Substitutions in a minibinder against a PepSY domain-containing protein

The target is a PepSY domain-containing protein with this sequence: MRVTRLPLLALLAALSLGSPALAGDADHQRARKAVAKGEALPLDVMLQRLAKVAPGEVIDIEFERERGRWVYEFKVLQPDGAIREVEMDAKTAQVLEIEIERP

The starting binder is: DDDDDDDDKFYELMRRRFRRILRRFRRRGGKEFSEEVVERIFERLKKLINFYYYWFPDEDDLEKLLSRFLDALAKLLERAQ

The predicted pose of the binder on its target:
């Protein structure tokens, strides 16, 4: 069978991978609690920083604890159809990793 | 207090817009998605709403955000042809 890469299949895979890996229904609640404890910045501050490094439309947000710190992972759909995945330290808004998945 | 008919109507409106985009995609020769895929995409949309609602509870802000998400999805579907 031939292997075909389609931009739509890449988008669907990215959405599906994010959803099953996290019980998504708790992420926004965890972010709210972390901000209240002073362990993370508010989402609007994070989105302002994100817009500087990844212009486009946010299509996924994940909030995870990694090695004792909170991390946001954003997927941003760019005008050209590429998806930019940006990982940011939630306490400092420092960009930790950027990946680009082109169709 | 916030569970009048507004939340149900809002999600119903967003579901209708989403399915309209899918119908246009199919009419232009696009691939038909399984119901499982359709539901996964819509659940992702609801996840974004839950994230934004706490930080941006103004209904106008939420509608703008959801409209932008749906516009982005439409662009991706058009390019997948």
């Amino acid at each position: 069978m031939r292997v075909t890469r389609l931009p739509l299949l890449a988008l669907l895979a990215a959405l599906s991978l994010g959803s099953p890996a996290l019980a998504g229904d708790a992420d926004h609640q965890r972010a709210r609690k972390a901000v209240a404890k002073g362990e993370a910045l508010p989402l609007d501050v994070m989105l302002q920083r994100l817009a500087k490094v990844a212009p486009g439309e946010v299509i996924d947000i994940e909030f995870e604890r990694e090695r004792g710190r909170w991390v946001y992972e954003f997927k941003v759909l760019q005008p050209d159809g590429a998806i930019r995945e940006v990982e940011m330290d939630a306490k400092t808004a420092q960009v930790l990793e950027i990946e680009i998945e082109r169709p | 207090d916030d569970d009048d008919d507004d939340d149900d109507k809002f999600y119903e409106l967003m579901r209708r817009r989403f399915r309209r985009i899918l119908r246009r995609f199919r009419r232009r020769g696009g691939k038909e998605f399984s119901e499982e895929v359709v539901e996964r995409i819509f659940e992702r949309l609801k996840k974004l709403i839950n994230f934004y609602y706490y930080w941006f509870p103004d209904e106008d802000d939420l509608e703008k955000l959801l409209s932008r998400f749906l516009d982005a999805l439409a662009k991706l579907l058009e390019r997948a042809q």

All structures and binding outcomes here come from computational prediction, and none has been measured.

The first variant is Trp55→Ile + Leu73→Tyr + Arg79→Gln. In the starting binder, Trp55 rests on target Arg32, Val35, Pro42 and Leu43, Leu73 touches target Leu11, and Arg79 hydrogen-bonds to the target backbone at Pro79 and Asp80. Predicted binding improves, and this becomes the working design. The binder shifts, putting Ile55 against target Leu43 and Asp44 and Tyr73 against target Leu15, while Gln79 bonds to the backbone of target Gly81. The new seating may fit better, but no single substitution can take the credit.

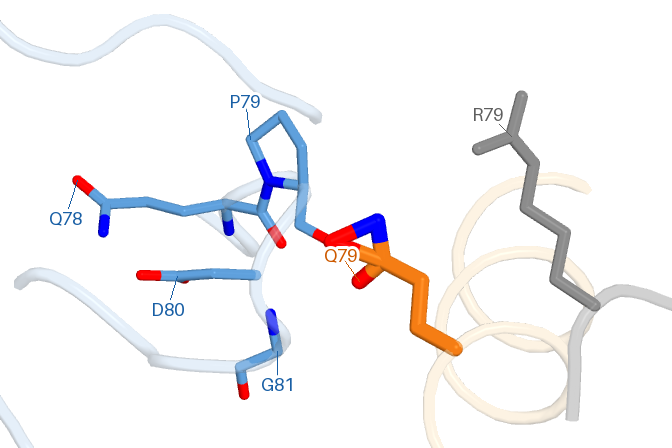
Arg79→Gln near target Pro79, Asp80 and Gly81, with the old side chain gray, the new one orange and target residues blue. Only one of the repeated predictions is pictured each time, with dashes for its possible hydrogen bonds; the discussion ignores those that don't recur across predictions.

Arg40→Gln + Gln79→Met + Ala80→Gly changes residues that contact target Leu12, Gly81 and Pro7, respectively. Computed binding comes out about equal, so the working design stays. The binder moves, Met79 lies against target Gly81 without the hydrogen bond, and Gln40 and Gly80 find no lasting partner. The lost contacts may be peripheral.

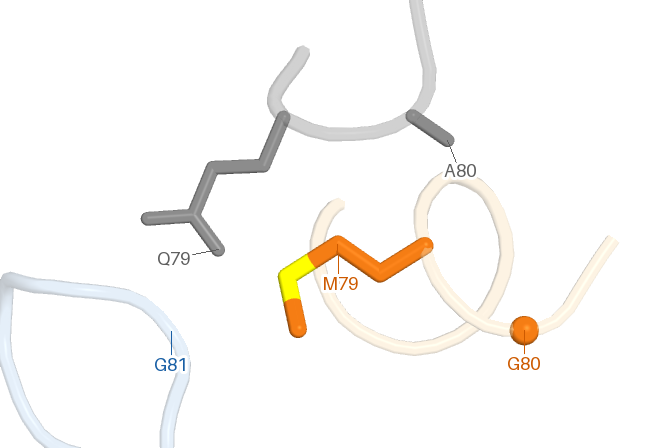
Gln79→Met and Ala80→Gly beside target Gly81.

Arg44→Ala trims a side chain in the binder's second helix that lies against target Leu15 and hydrogen-bonds to its backbone. This is predicted to impair binding severely, and the binder can no longer be placed reliably. Alanine presumably lacks both the reach to Leu15 and the positive charge that suits nearby target Asp60.

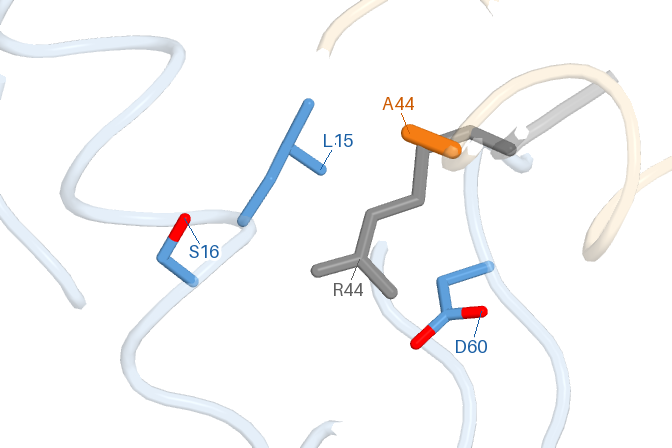
Arg44→Ala with target Leu15, Ser16 and Asp60.

Tyr54→Glu + Leu76→Met replaces a ring resting on target His28 and Arg32 and a leucine touching target Leu11 and Leu77. In the computational screen, the pair weakens binding. No dependable arrangement emerges, so the cost could lie in losing the ring's broad surface, the leucine's branched shape, or both.

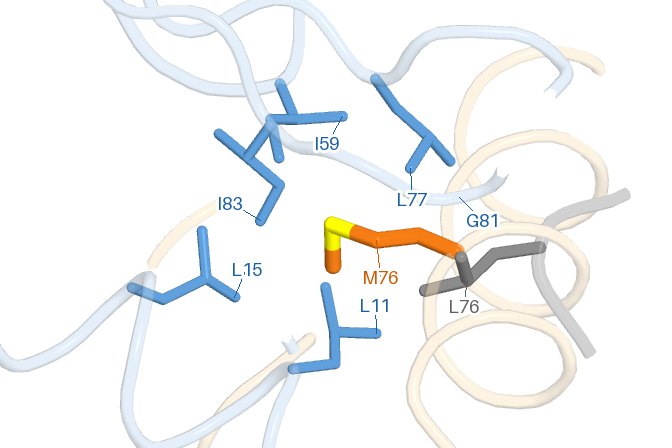
Leu76→Met among target Leu11, Leu77 and Ile83.

Leu48→Val shortens a second-helix residue that spans target Ile59, Asp60 and Ile61. Modelled binding worsens. Val48 reaches only Asp60, and binder Arg44 and Tyr73 stop packing against target Leu15. Valine is still hydrophobic, but it seems too short to cover the two isoleucines on this target strand.

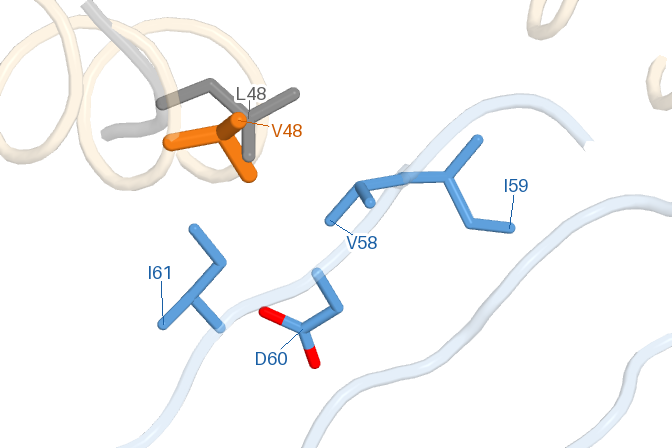
Leu48→Val against the target strand from Val58 to Ile61.

Next is Phe51→Tyr + Arg68→His. Binder Phe51 nestles among target Asp27, His28, Leu43, Ile61, Phe63 and Tyr72, while Arg68 only grazes target Glu57. Predicted binding comes out weaker than for the working design. His68 still brushes Glu57, but the binder shifts and Tyr51 loses Phe63 and Tyr72. The added hydroxyl may suit this partly hydrophobic pocket poorly, though it is not tested alone.

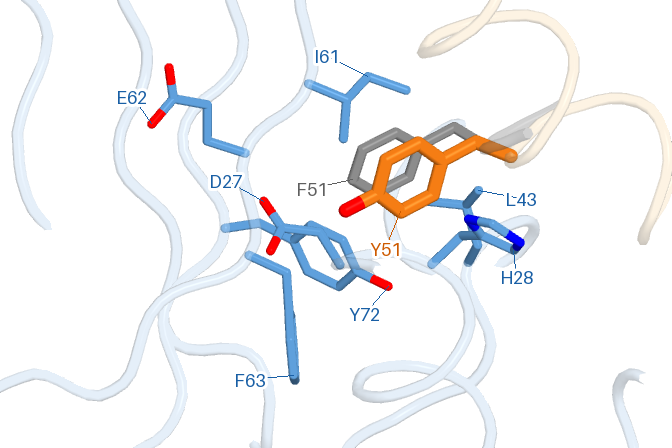
Phe51→Tyr among target His28, Leu43, Ile61, Phe63 and Tyr72.

Arg44→Glu reverses the charge of the binder residue bonded to the backbone of target Leu15. It is expected to impair binding greatly, and no convincing complex forms in the model. Glutamate cannot donate that hydrogen bond and is probably repelled by target Asp60. Since alanine also fares badly, repulsion is unlikely to be the whole explanation.

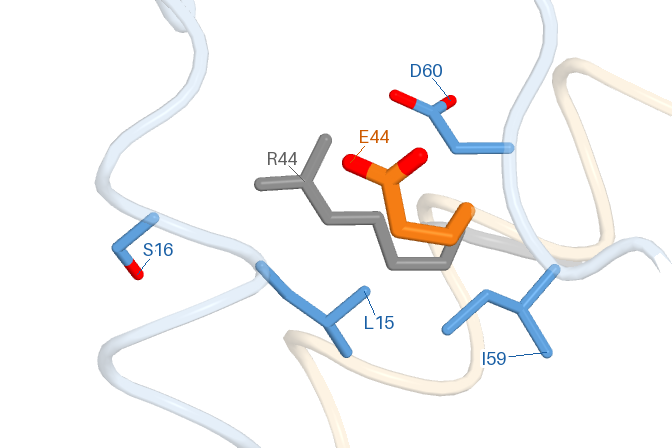
Arg44→Glu near target Leu15 and Asp60.

Ala72→Phe + Leu76→His + Leu77→Ala alters the binder's third helix, where Ala72 touches target Glu57, Leu76 touches target Leu11 and Leu77, and the binder's own Leu77 touches target Leu8. The screen predicts much weaker binding, with the placement left uncertain. Crowding by phenylalanine and the loss of two hydrophobic leucines are both plausible causes.

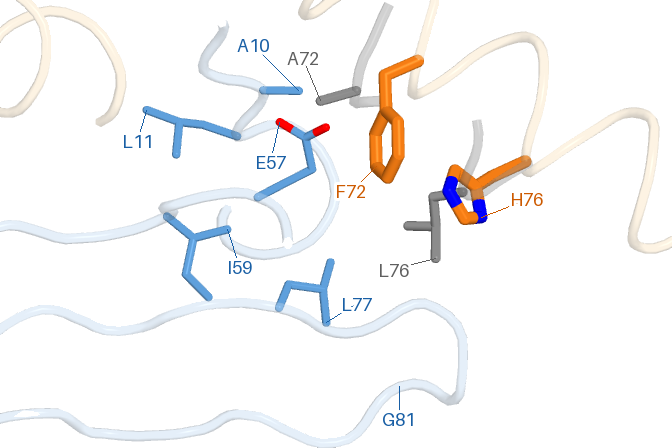
Ala72→Phe and Leu76→His with target Leu11, Glu57 and Leu77.

Arg44→Ala + Phe51→Tyr + Phe69→Glu changes the arginine on target Leu15, the ring beside target Leu43 and Ile61, and a residue that skims target Val58. Computed binding worsens sharply, and the contacts cannot be trusted. Arg44→Ala does large damage alone, so this says little about the other two.

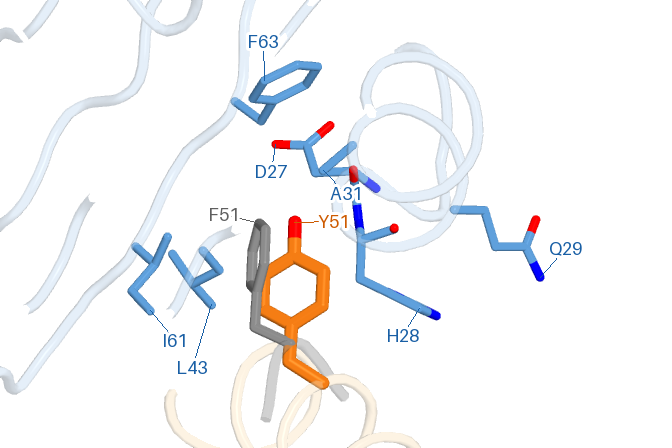
Phe51→Tyr near target Asp27, His28, Leu43 and Ile61.

Asn50→Asp puts a negative charge on a second-helix residue touching target His28. Predicted binding comes out stronger, and the substitution joins the working design. Asp50 keeps the His28 contact, while binder Arg44 gains a salt bridge to target Glu62 and binder Lys47 switches its salt bridge from target Asp60 to Asp27. Because the side chain hardly changes shape, the benefit probably comes from this rearranged charge pairing.

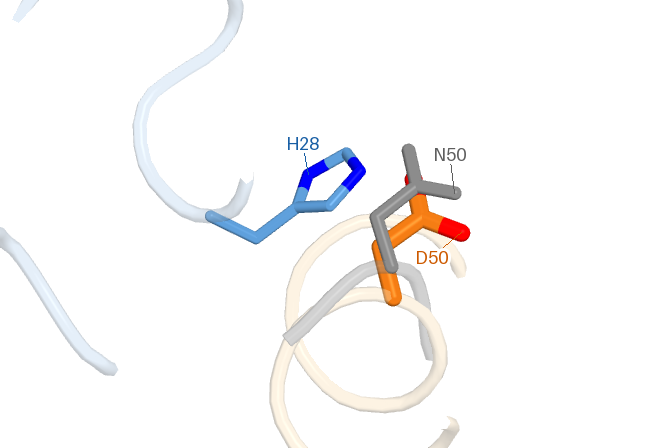
Asn50→Asp beside target His28.

Now comes Tyr73→Phe + Leu77→Phe. In the working design, Tyr73 sits against target Ile59 and hydrogen-bonds to its backbone, while binder Leu77 has no consistent partner. The pair is predicted to impair binding heavily, leaving no well-defined complex. Phenylalanine cannot make the tyrosine's bond, which is a likely cause, though extra bulk at binder position 77 could contribute.

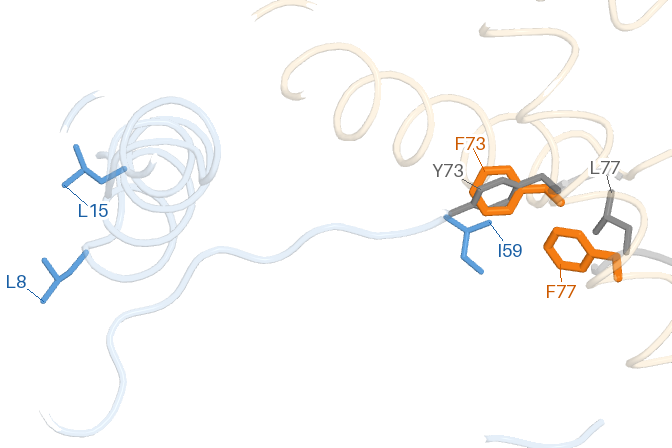
Tyr73→Phe and Leu77→Phe with target Leu8, Leu15 and Ile59.

Phe33→Tyr + Val37→Tyr changes a binder loop residue touching target Leu8 and a second-helix residue touching target Leu12. In the screen, binding is predicted to weaken greatly, and the binder's position is unresolved. These target leucines may have little room for larger side chains, and their own side chains offer a hydroxyl no partner.

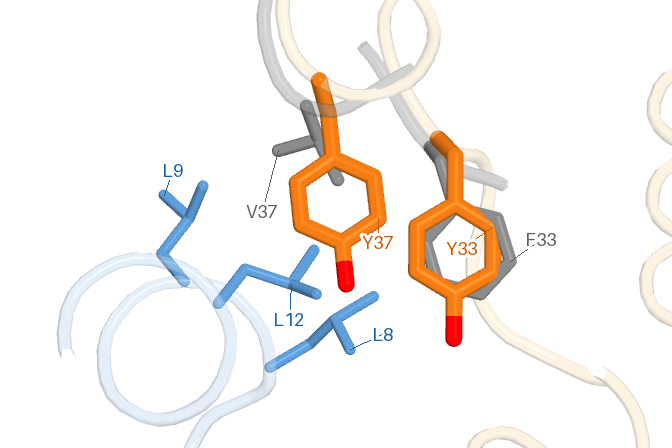
Phe33→Tyr and Val37→Tyr near target Leu8, Leu9 and Leu12.

Tyr52→Arg + Tyr54→Phe + Tyr73→Asp replaces three binder tyrosines, the first on target Leu47 and Ile61, the second on target Arg32 and the third on target Ile59. Modelled binding worsens greatly, with no reliable geometry to inspect. Putting charges against hydrophobic residues looks more costly than dropping the Tyr54 hydroxyl, but the effects cannot be separated.

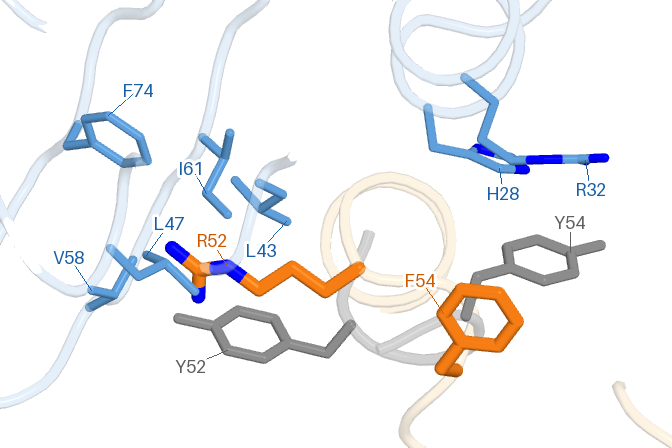
Tyr52→Arg and Tyr54→Phe with target Arg32, Leu47 and Ile61.

Asp50→Met + Phe51→Leu changes the aspartate on target His28 and the neighboring ring that reaches target Leu43, Ile61, Phe63 and Tyr72. Computed binding comes out far weaker than for the working design, and the model cannot settle on a placement. Methionine removes an apparently useful charge, and leucine may underfill the pocket.

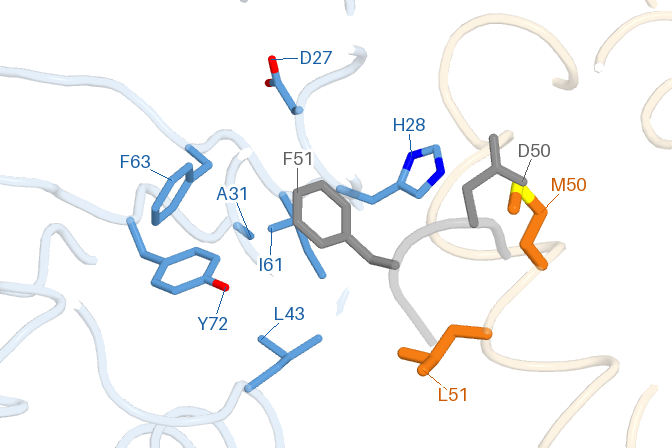
Asp50→Met and Phe51→Leu among target His28, Leu43, Ile61 and Phe63.

In Arg44→Lys + Ser67→Asp, the outgoing arginine bonds to the backbone of target Leu15 and forms salt bridges with target Asp60 and Glu62, while the serine has no stable target contact. The pair is predicted to improve binding and is carried into the working design. Lys44 loses the backbone bond and lies near the like-charged target Lys75, but keeps both salt bridges and rests against Leu15 and Asp60. A long, positive side chain therefore seems to matter more than that bond. Asp67 makes no steady contact either, so the contacts do not clearly explain the gain.

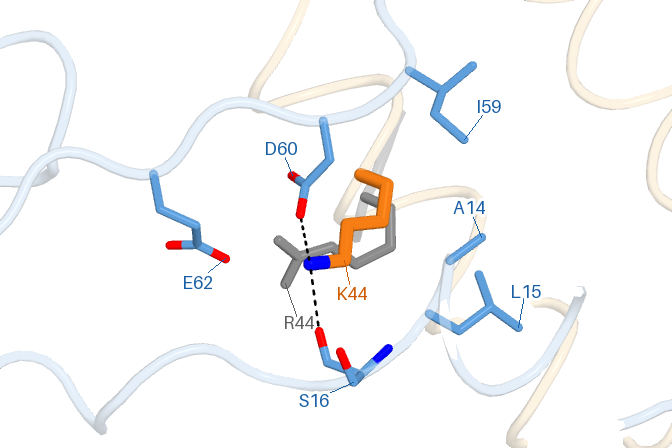
Arg44→Lys with target Leu15, Asp60 and Glu62.

Arg40→Ala + Lys44→Arg + Ala72→Thr changes an arginine lying on target Leu15 and Leu17, the lysine paired with target Asp60 and Glu62, and an alanine lightly touching target Glu57, Ile59 and Leu77. The screen predicts much weaker binding. Ala40 meets target Ser16, Arg44 keeps the salt bridges and restores the backbone bond, and Thr72 meets Glu57. The binder shifts, and its Ile41, Lys75 and Ala80 lose their packing against target leucines. Since arginine served at position 44 before, lost coverage at 40 or added bulk at 72 seems the likelier cause.

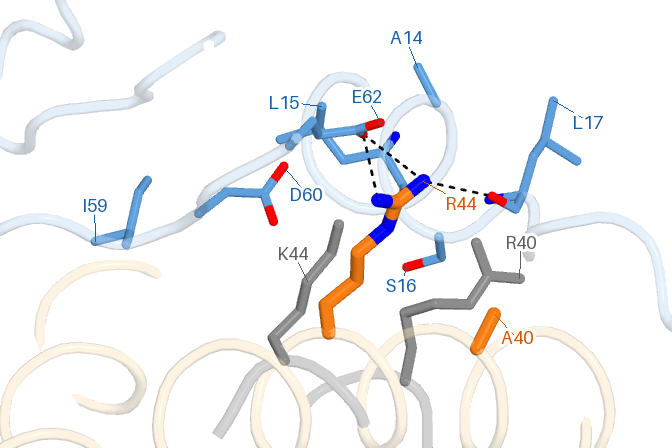
Arg40→Ala and Lys44→Arg near target Leu15, Ser16, Leu17, Asp60 and Glu62.

Tyr73→Phe removes only the hydroxyl from the binder ring that contacts target Ile59 and bonds to its backbone. It is expected to impair binding severely, and the modelled complex becomes unreliable. With the ring retained, the loss points to the hydrogen bond as an anchor for this arrangement. The starting leucine managed without it, but in a different seating, against target Leu11.

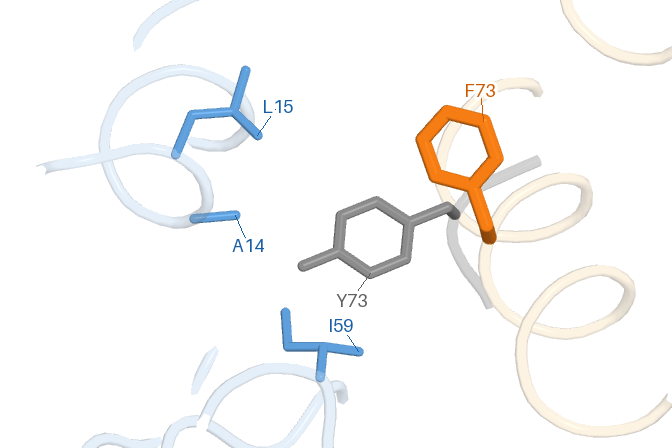
Tyr73→Phe beside target Ala14, Leu15 and Ile59.

The best design overall carries Arg44→Lys + Asn50→Asp + Trp55→Ile + Ser67→Asp + Leu73→Tyr + Arg79→Gln and is predicted to bind far better than the start, with a confidently modelled interface. Its sequence is: DDDDDDDDKFYELMRRRFRRILRRFRRRGGKEFSEEVVERIFEKLKKLIDFYYYIFPDEDDLEKLLDRFLDAYAKLLEQAQ

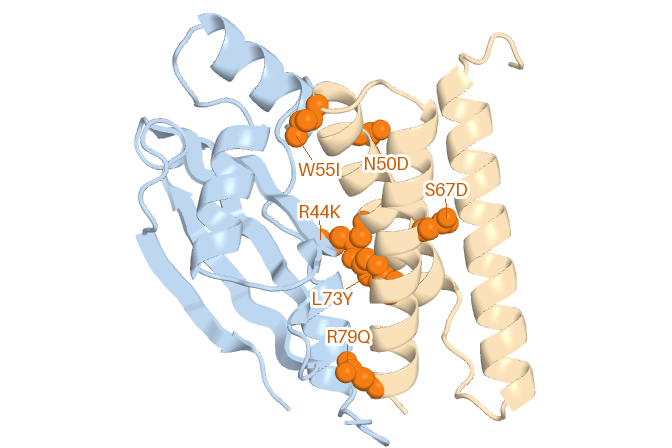
The final complex, with the target pale blue, the binder pale orange and side chains that differ from the start as orange spheres.

The predictions favor a binder that grips the target strand from Val58 to Glu62. The clearest preferences, backed by single substitutions, are lysine or arginine at binder position 44 near target Leu15, Asp60 and Glu62, leucine at 48 to span the strand, and tyrosine at 73 to bond to the backbone of target Ile59. Aspartate is likewise favored over asparagine at 50, beside target His28.

Less certainly, because the evidence comes from combined substitutions, they favor keeping binder Phe51 in the pocket around target Leu43 and Ile61, Tyr52 on target Leu47, Tyr54 on target Arg32, and Phe33, Val37 and Leu76 as nonpolar neighbors for the target's leucines. They argue against a tiny or acidic residue at 44, a shorter one at 48 and loss of the hydroxyl at 73, and more tentatively against bulk at 72 or new polar groups facing the target's hydrophobic patches.